Biochemist: We have a nanobody and its target, a YgjP-like metallopeptidase domain-containing protein from Eubacteriales.

Target: MLRARAKRELPARVAAYAAAMGVTPAGVRITSARTRFGSCNARNSLCFSCYLMANAQPAIDYVIVHELAHIRHKNHSAAFWAEVAKVFPDYRTRRAMLFMPALEKETM

Starting nanobody: EVQLQASGGGLVQAGGSLRLSCAASRSLSDFVWMGWYRQAPGKQRELVASIWISNATSYPDSVKGRFAISRDNAENTVYLQMNSLKPEDTAVYYCNTIGYDGRQFWGQGTQVTVSS

Here is the predicted structure of the unmutated complex.
């Protein structure tokens, strides 16, 4: 459910924010990571955890913008946060909404 | 399909003001971003104002302090208030939107002519 939704919805949404931010990610991949919601590597390839999709849309969009801002700044400097704030001045509120859903346990 | 109708252009003397309107055929909440571009003859298209779904706005230095972008969600319309107009602001102005599916939509241009 979450993985299929992420694959269906995130690539287009990332493309929309990327176009508006004036950046070009090298690619978008969906993972099942539980340690973080997203990443951007040195080659500007983005990954997003499918568990991101359990969150409210404002928080999802914040994570998208966060990872896209890493195309310009591979750190969490003031310049990085300035890039995020250009899109979402309220990014702290959006970040506070994030949660990692509990694991669904298959009992044997 | 999205249709954008830009209007409000015209002839104005230097120092004057105009307000451009861009009426969308659907809710502005369907767009992550809207912007106004301008293109003068022989020049490249230039972004002069943008507004995000969050209401965050941005302007290049050439118009900052003189131009203001805003939107009216009830009327599905984005505005560009242009003050202290200069002859170099003469151009065709276009509105542009980006939907959450990554598709871009463009309005037809509206001519702004600023005489000295």
């Amino acid at each position: 459910m979450l993985r299929a939704r992420a694959k269906r919805e995130l690539p287009a949404r990332v493309a929309a924010y990327a176009a508006a931010m004036g950046v070009t990610p090298a690619g978008v991949r969906i993972t099942s990571a539980r340690t973080r919601f997203g990443s951007c590597n040195a080659r500007n390839s983005l990954c997003f955890s499918c568990y991101l999709m359990a969150n409210a849309q404002p928080a999802i969009d914040y994570v998208i913008v966060h990872e896209l801002a890493h195309i310009r700044h591979k750190n969490h400097s003031a310049a990085f946060w300035a890039e995020v704030a250009k899109v979402f001045p309220d990014y702290r509120t959006r970040r506070a909404m994030l949660f990692m859903p509990a694991l669904e346990k298959e009992t044997m | 399909e999205v249709q954008l109708q830009a209007s409000g252009g015209g002839l104005v003397q230097a120092g004057g003001s105009l307000r451009l309107s861009c009426a969308a055929s659907r809710s502005l909440s369907d767009f992550v971003w809207m912007g106004w571009y301008r293109q003068a003859p022989g020049k490249q298209r230039e972004l002069v104002a943008s507004i995000w779904i969050s209401n965050a706005t941005s302007y290049p230095d050439s118009v900052k302090g003189r131009f203001a972008i805003s939107r009216d969600n009830a009327e599905n319309t984005v505005y560009l208030q242009m003050n202290s107009l200069k002859p170099e602001d003469t151009a065709v102005y276009y509105c542009n939107t980006i939907g959450y599916d990554g598709r871009q939509f463009w309005g037809q241009g509206t001519q702004v002519t600023v005489s000295s």

How does the starting design sit?

Structural biologist: It lies against a target helix and a neighbouring helix end and loop. Numbering the nanobody sequentially, Val32 and Trp33 in CDR1 and Ile98 and Tyr100 in CDR3 together cover the target's Arg13, Ala16, Tyr17, Ala19 and Ala20. In CDR2, Trp52 reaches from the target's Tyr17, Ala20 and Met21 to Val87, Ser54 hydrogen-bonds to the Val87 backbone, and Ala56 rests on Pro89.

All structures and effects on binding here come from computer prediction, with no laboratory measurement. Each candidate is compared with the reference, the best design so far.

Biochemist: Could G102L, in the nanobody's CDR3, weaken the interaction?

Structural biologist: Yes, it likely weakens it greatly. Gly102 only grazes the target's Ala12 and Ala16, and with leucine the complex has no reliable placement. The gap beside that helix may be too shallow for a large, branched side chain.

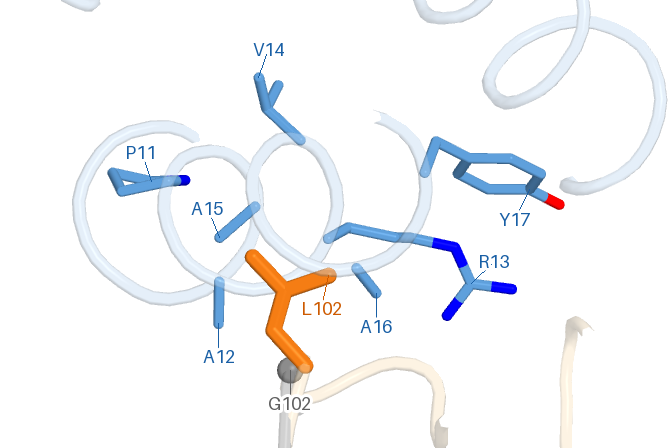
G102L laid onto the earlier pose near target Ala12 and Ala16, with the old side chain gray, the new one orange and target residues blue. Dashes in these pictures mark polar contacts in a single prediction; the text goes by what most predictions agree on, which may be fewer bonds.

Biochemist: Is S54A likely to hurt the interaction?

Structural biologist: Yes, it likely hurts it badly. Ser54 hydrogen-bonds to the target's Val87 backbone and leans on Phe88, whereas the alanine version finds no convincing pose. Alanine is serine without the hydroxyl, which suggests that this polar group anchors CDR2.

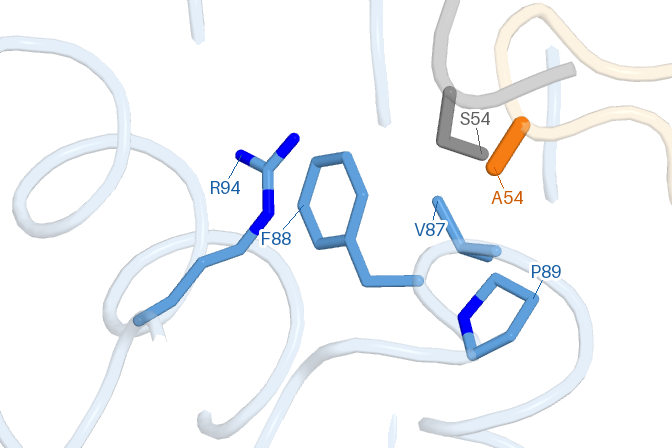
S54A beside target Val87, Phe88 and Pro89.

Biochemist: How does Y100F stack up against the reference?

Structural biologist: Ahead of it in predicted binding, so it becomes the reference. Either ring lies against the target's Arg13 and Tyr17, so the contacts don't explain the gain. Possibly the tyrosine hydroxyl gives up water without finding a good partner.

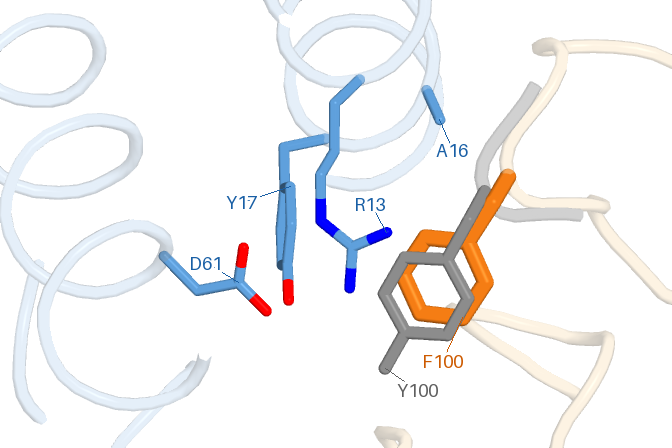
Y100F beside target Arg13, Ala16 and Tyr17.

Biochemist: Is the D101S candidate worse at binding than the reference?

Structural biologist: No, they're predicted to be comparable, and the reference stays. Aspartate and serine at this CDR3 position both just brush the target's Ala12, so the negative charge seems to matter little.

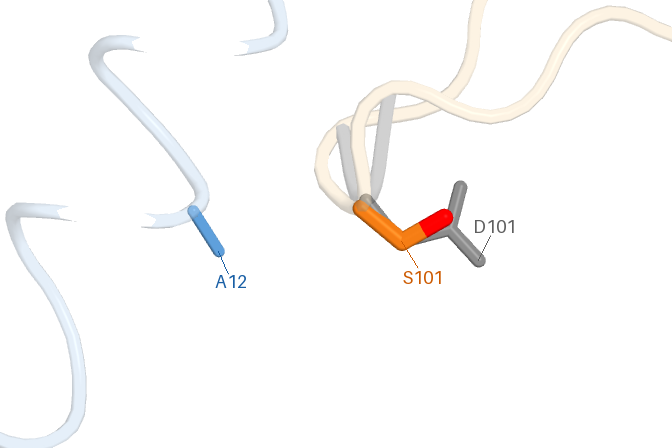
D101S near target Ala12.

Biochemist: Does W52L together with G99D leave binding unchanged?

Structural biologist: No, predicted binding drops sharply. Trp52 spans the target's Tyr17, Ala20, Met21 and Val87, and Gly99 skims Ala16, but the candidate has no dependable pose. Leucine may underfill the tryptophan's site, or aspartate may put a charge against a nonpolar surface. The pair can't tell us which.

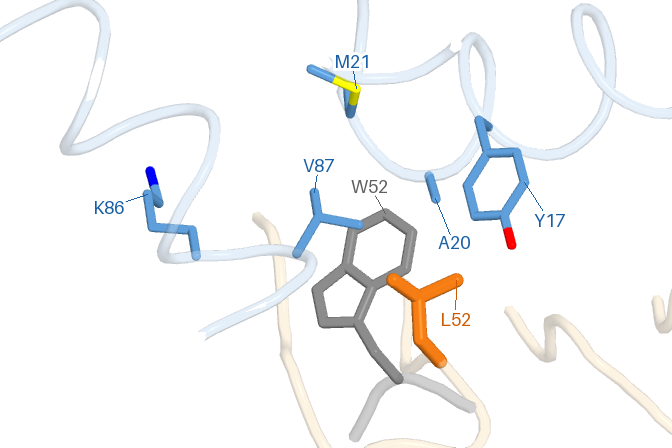
W52L among target Tyr17, Ala20, Met21 and Val87.

Biochemist: Assess whether W52I with I98F damages binding.

Structural biologist: It does; predicted binding suffers heavily. The reference has Trp52 in that same hydrophobic patch and Ile98 on the target's Ala19 and Ala20, while this candidate can't be placed with confidence. Both new residues are hydrophobic, so shape is the likelier problem, though neither can be singled out.

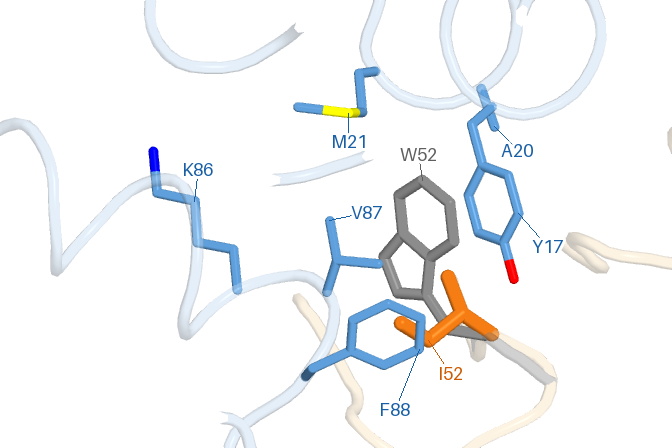
W52I laid onto the earlier pose, near target Tyr17, Ala20, Met21 and Val87.

Biochemist: Could A56Y weaken the interaction?

Structural biologist: Yes, a large loss is predicted. Ala56 sits against the target's Pro89, and tyrosine leaves the pose uncertain. Aromatic rings often stack well on proline, but here there may be room for little more than a methyl group.

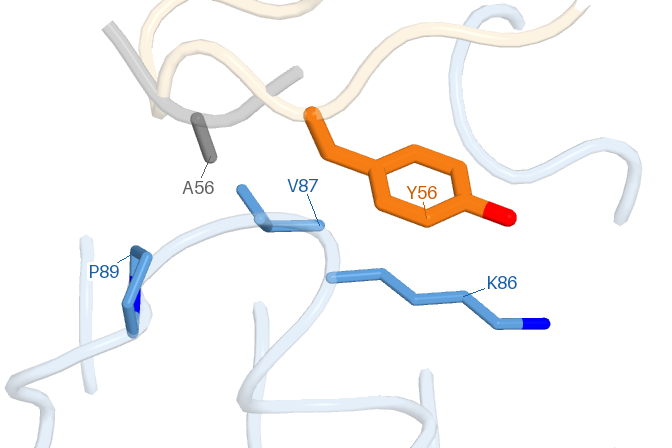
A56Y beside target Lys86, Val87 and Pro89.

Biochemist: Is G99A likely to hurt the interaction?

Structural biologist: No, it should actually help, and it joins Phe100 in the reference. Alanine, like glycine, makes only glancing contact with the target's Ala16, so new packing doesn't account for it. Alanine allows fewer backbone conformations and may steady CDR3.

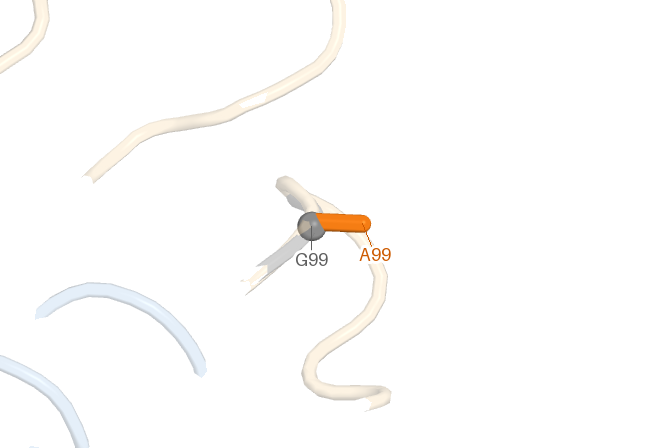
G99A, with no target residue close enough to be drawn.

Biochemist: How does D101S with G102A compare with the reference?

Structural biologist: It comes out ahead in predicted binding, and both changes are carried forward. Asp101 has no stable contact in the reference, while Ser101 brushes the target's Ala12. Gly102 only skims Ala16, while Ala102 settles against Ala15 and Ala16.

A methyl group plausibly fills a gap that leucine overfills. Since D101S alone makes little difference in an earlier background, Ala102 may be the contributor, but no candidate isolates it.

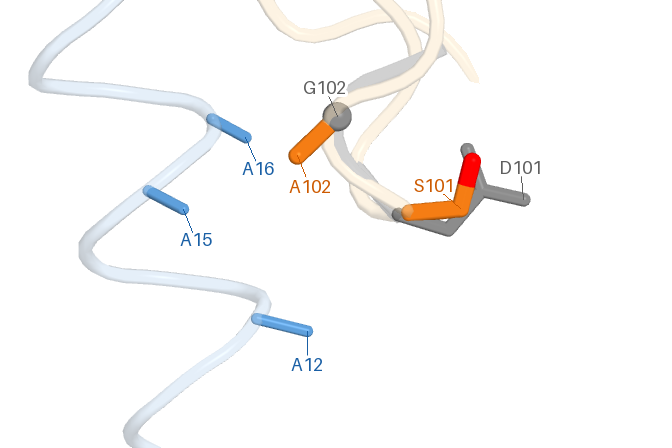
G102A and D101S beside target Ala12, Ala15 and Ala16.

Biochemist: Is the S54L candidate a worse binder than this reference?

Structural biologist: Yes, far worse by prediction, with no trustworthy pose. Leucine could offer the target's Phe88 more hydrophobic surface than serine does, but its side chain can't hydrogen-bond to the Val87 backbone, and its bulk may crowd the loop.

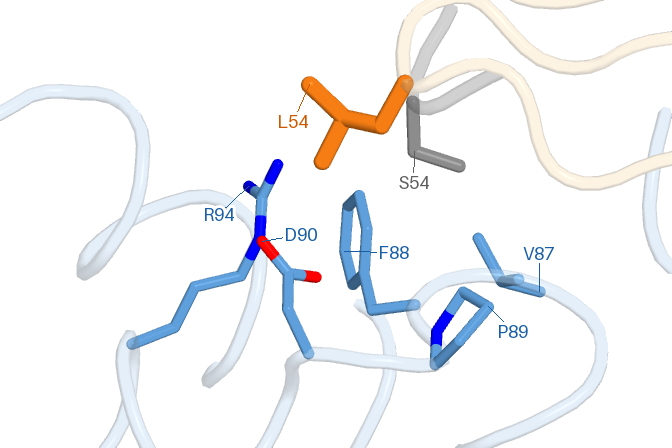
S54L laid onto the earlier pose, near target Val87, Phe88 and Pro89.

Biochemist: Does S54A combined with F100N leave binding unchanged?

Structural biologist: No, expected binding falls steeply, and no clear pose emerges. The changes remove both the serine hydroxyl by the target's Val87 and the ring against Arg13 and Tyr17. S54A is already very damaging alone, so this says little about asparagine.

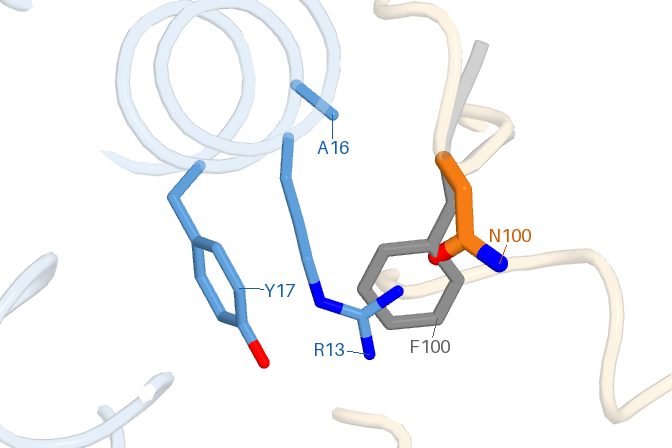
F100N laid onto the earlier pose, near target Arg13, Ala16 and Tyr17.

Biochemist: Assess whether F100Y damages binding.

Structural biologist: It does; computed binding suffers greatly. The restored tyrosine still meets the target's Arg13 and Tyr17, so the contacts don't reveal why. The direction agrees with Y100F, though: in both backgrounds the ring does better without a hydroxyl.

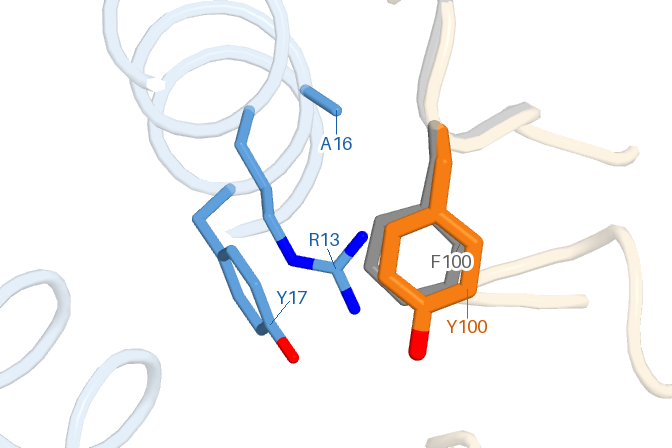
F100Y beside target Arg13, Ala16 and Tyr17.

Biochemist: Could V32G, in CDR1, weaken the interaction?

Structural biologist: Yes, it likely weakens it severely. Val32 nestles against the target's Ala16 and Tyr17, and with glycine there is no credible pose. Removing the side chain probably leaves a cavity and may loosen the loop.

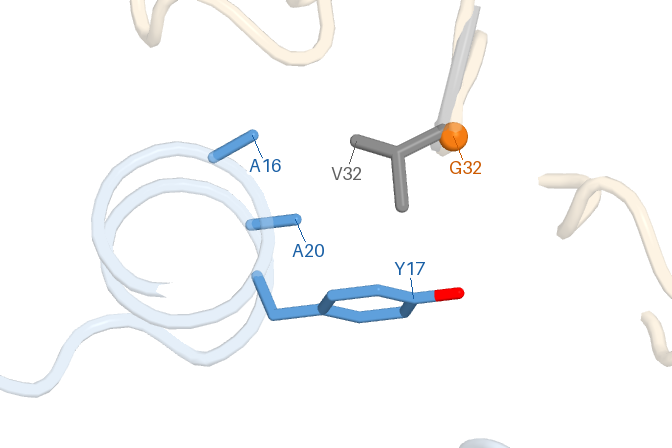
V32G laid onto the earlier pose, near target Ala16, Tyr17 and Ala20.

Biochemist: Is I98L likely to hurt the interaction?

Structural biologist: Yes, it likely hurts it a great deal. Ile98 covers the target's Ala16, Ala19 and Ala20, whereas leucine keeps Ala19 and Ala20 but loses Ala16. The nanobody's Trp52 also loses touch with the target's Tyr17. These side chains are isomers, so the position of the branch seems to matter, perhaps for how the wider interface seats.

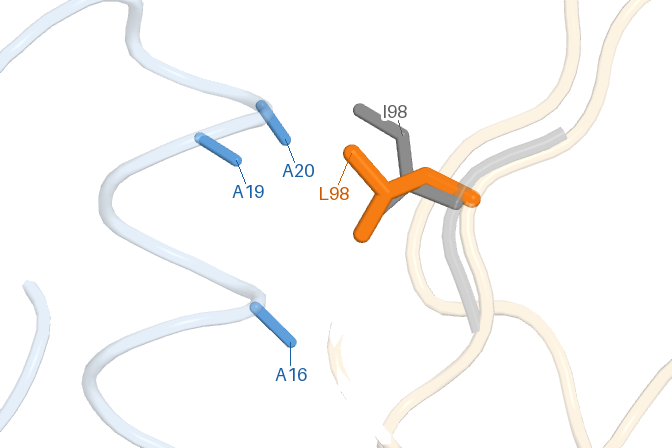
I98L beside target Ala16, Ala19 and Ala20.

Biochemist: How does W52Q with F100L stack up against the reference?

Structural biologist: Far behind it in the prediction, and without a settled pose. Trp52 and Phe100 both contact the target's Tyr17, and both rings disappear at once. Glutamine is polar for a hydrophobic patch and leucine lacks a flat face, so either could be responsible.

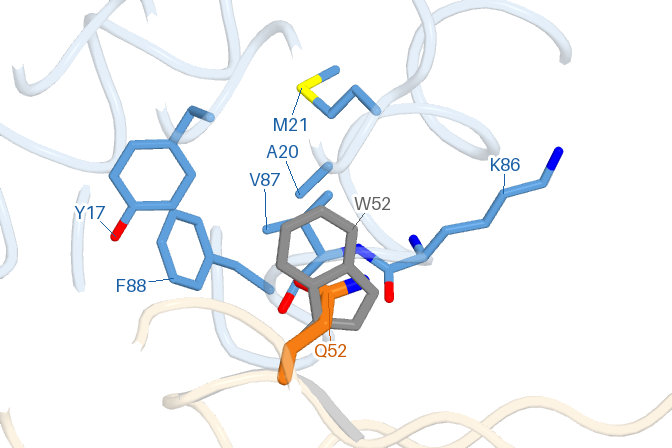
W52Q laid onto the earlier pose, near target Tyr17, Ala20, Met21 and Val87.

Biochemist: Is the F100D candidate worse at binding than the reference?

Structural biologist: Yes, it's predicted to be much worse. Aspartate could in principle pair with the target's Arg13, but no reliable pose appears. Phenylalanine's packing against Arg13 and Tyr17 seems to be worth more than an opposite charge.

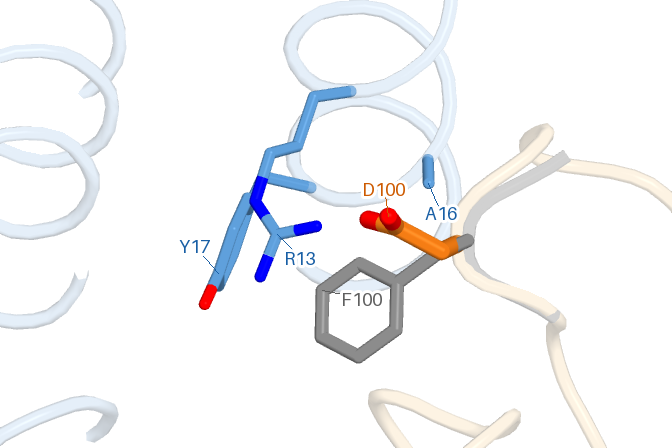
F100D laid onto the earlier pose, near target Arg13, Ala16 and Tyr17.

Biochemist: Does W52F leave binding unchanged?

Structural biologist: Yes, predicted binding is about the same, and the reference keeps its tryptophan. Phenylalanine holds on to the target's Ala20 and Val87 while giving up Tyr17 and Met21. An aromatic ring bridging Ala20 and Val87 may be most of what this position needs.

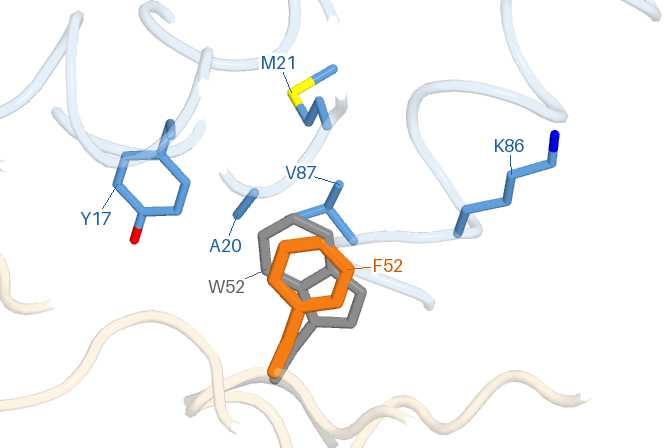
W52F among target Tyr17, Ala20, Met21 and Val87.

Biochemist: Assess whether S54G damages binding.

Structural biologist: It does; modelled binding suffers badly. Glycine only grazes the target's Phe88 and Arg94, and the hydrogen bond to Val87 is gone. With alanine and leucine also faring poorly, the missing hydroxyl is the likeliest common cause.

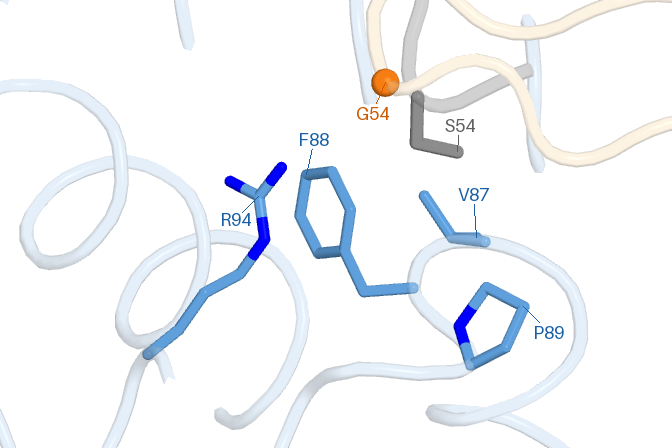
S54G beside target Val87, Phe88 and Arg94.

Biochemist: Which design is best overall?

Structural biologist: The one carrying G99A, Y100F, D101S and G102A, all in CDR3. It is predicted to bind far better than the start, and its interface is modelled with confidence.

Final nanobody: EVQLQASGGGLVQAGGSLRLSCAASRSLSDFVWMGWYRQAPGKQRELVASIWISNATSYPDSVKGRFAISRDNAENTVYLQMNSLKPEDTAVYYCNTIAFSARQFWGQGTQVTVSS

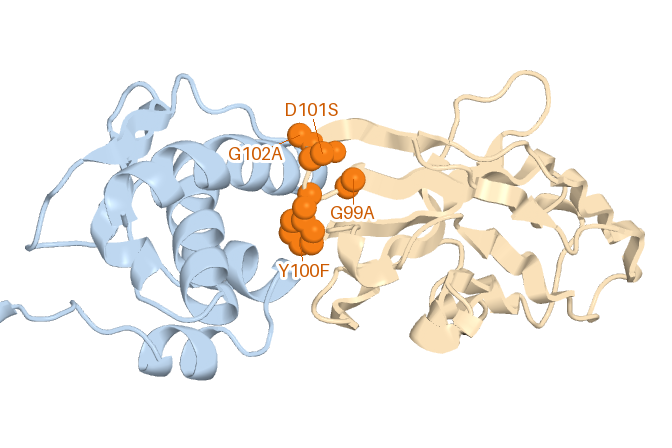
The whole final complex, with the target pale blue, the nanobody pale orange and the side chains that differ from the start as orange spheres.

Biochemist: So what does this target want from a binder?

Structural biologist: The predictions favor close-fitting nonpolar side chains along its alanine-rich helix. That means the nanobody's Val32 against the target's Ala16 and Tyr17, Ile98 across Ala16, Ala19 and Ala20, and Phe100 on Arg13 and Tyr17. The nanobody's Trp33 also contacts that helix, but is never varied. In CDR2, they favor an aromatic ring at 52, tryptophan or phenylalanine, and serine at 54 to hydrogen-bond to the target's Val87 backbone.

Small residues suit the nanobody's edges: alanine at 56 and 99, and alanine at 102 alongside Ser101, although 101 itself seems tolerant. The predictions argue against bulk at 56 or 102, glycine at 32, leucine at 98, tyrosine or aspartate at 100, and losing the hydroxyl at 54.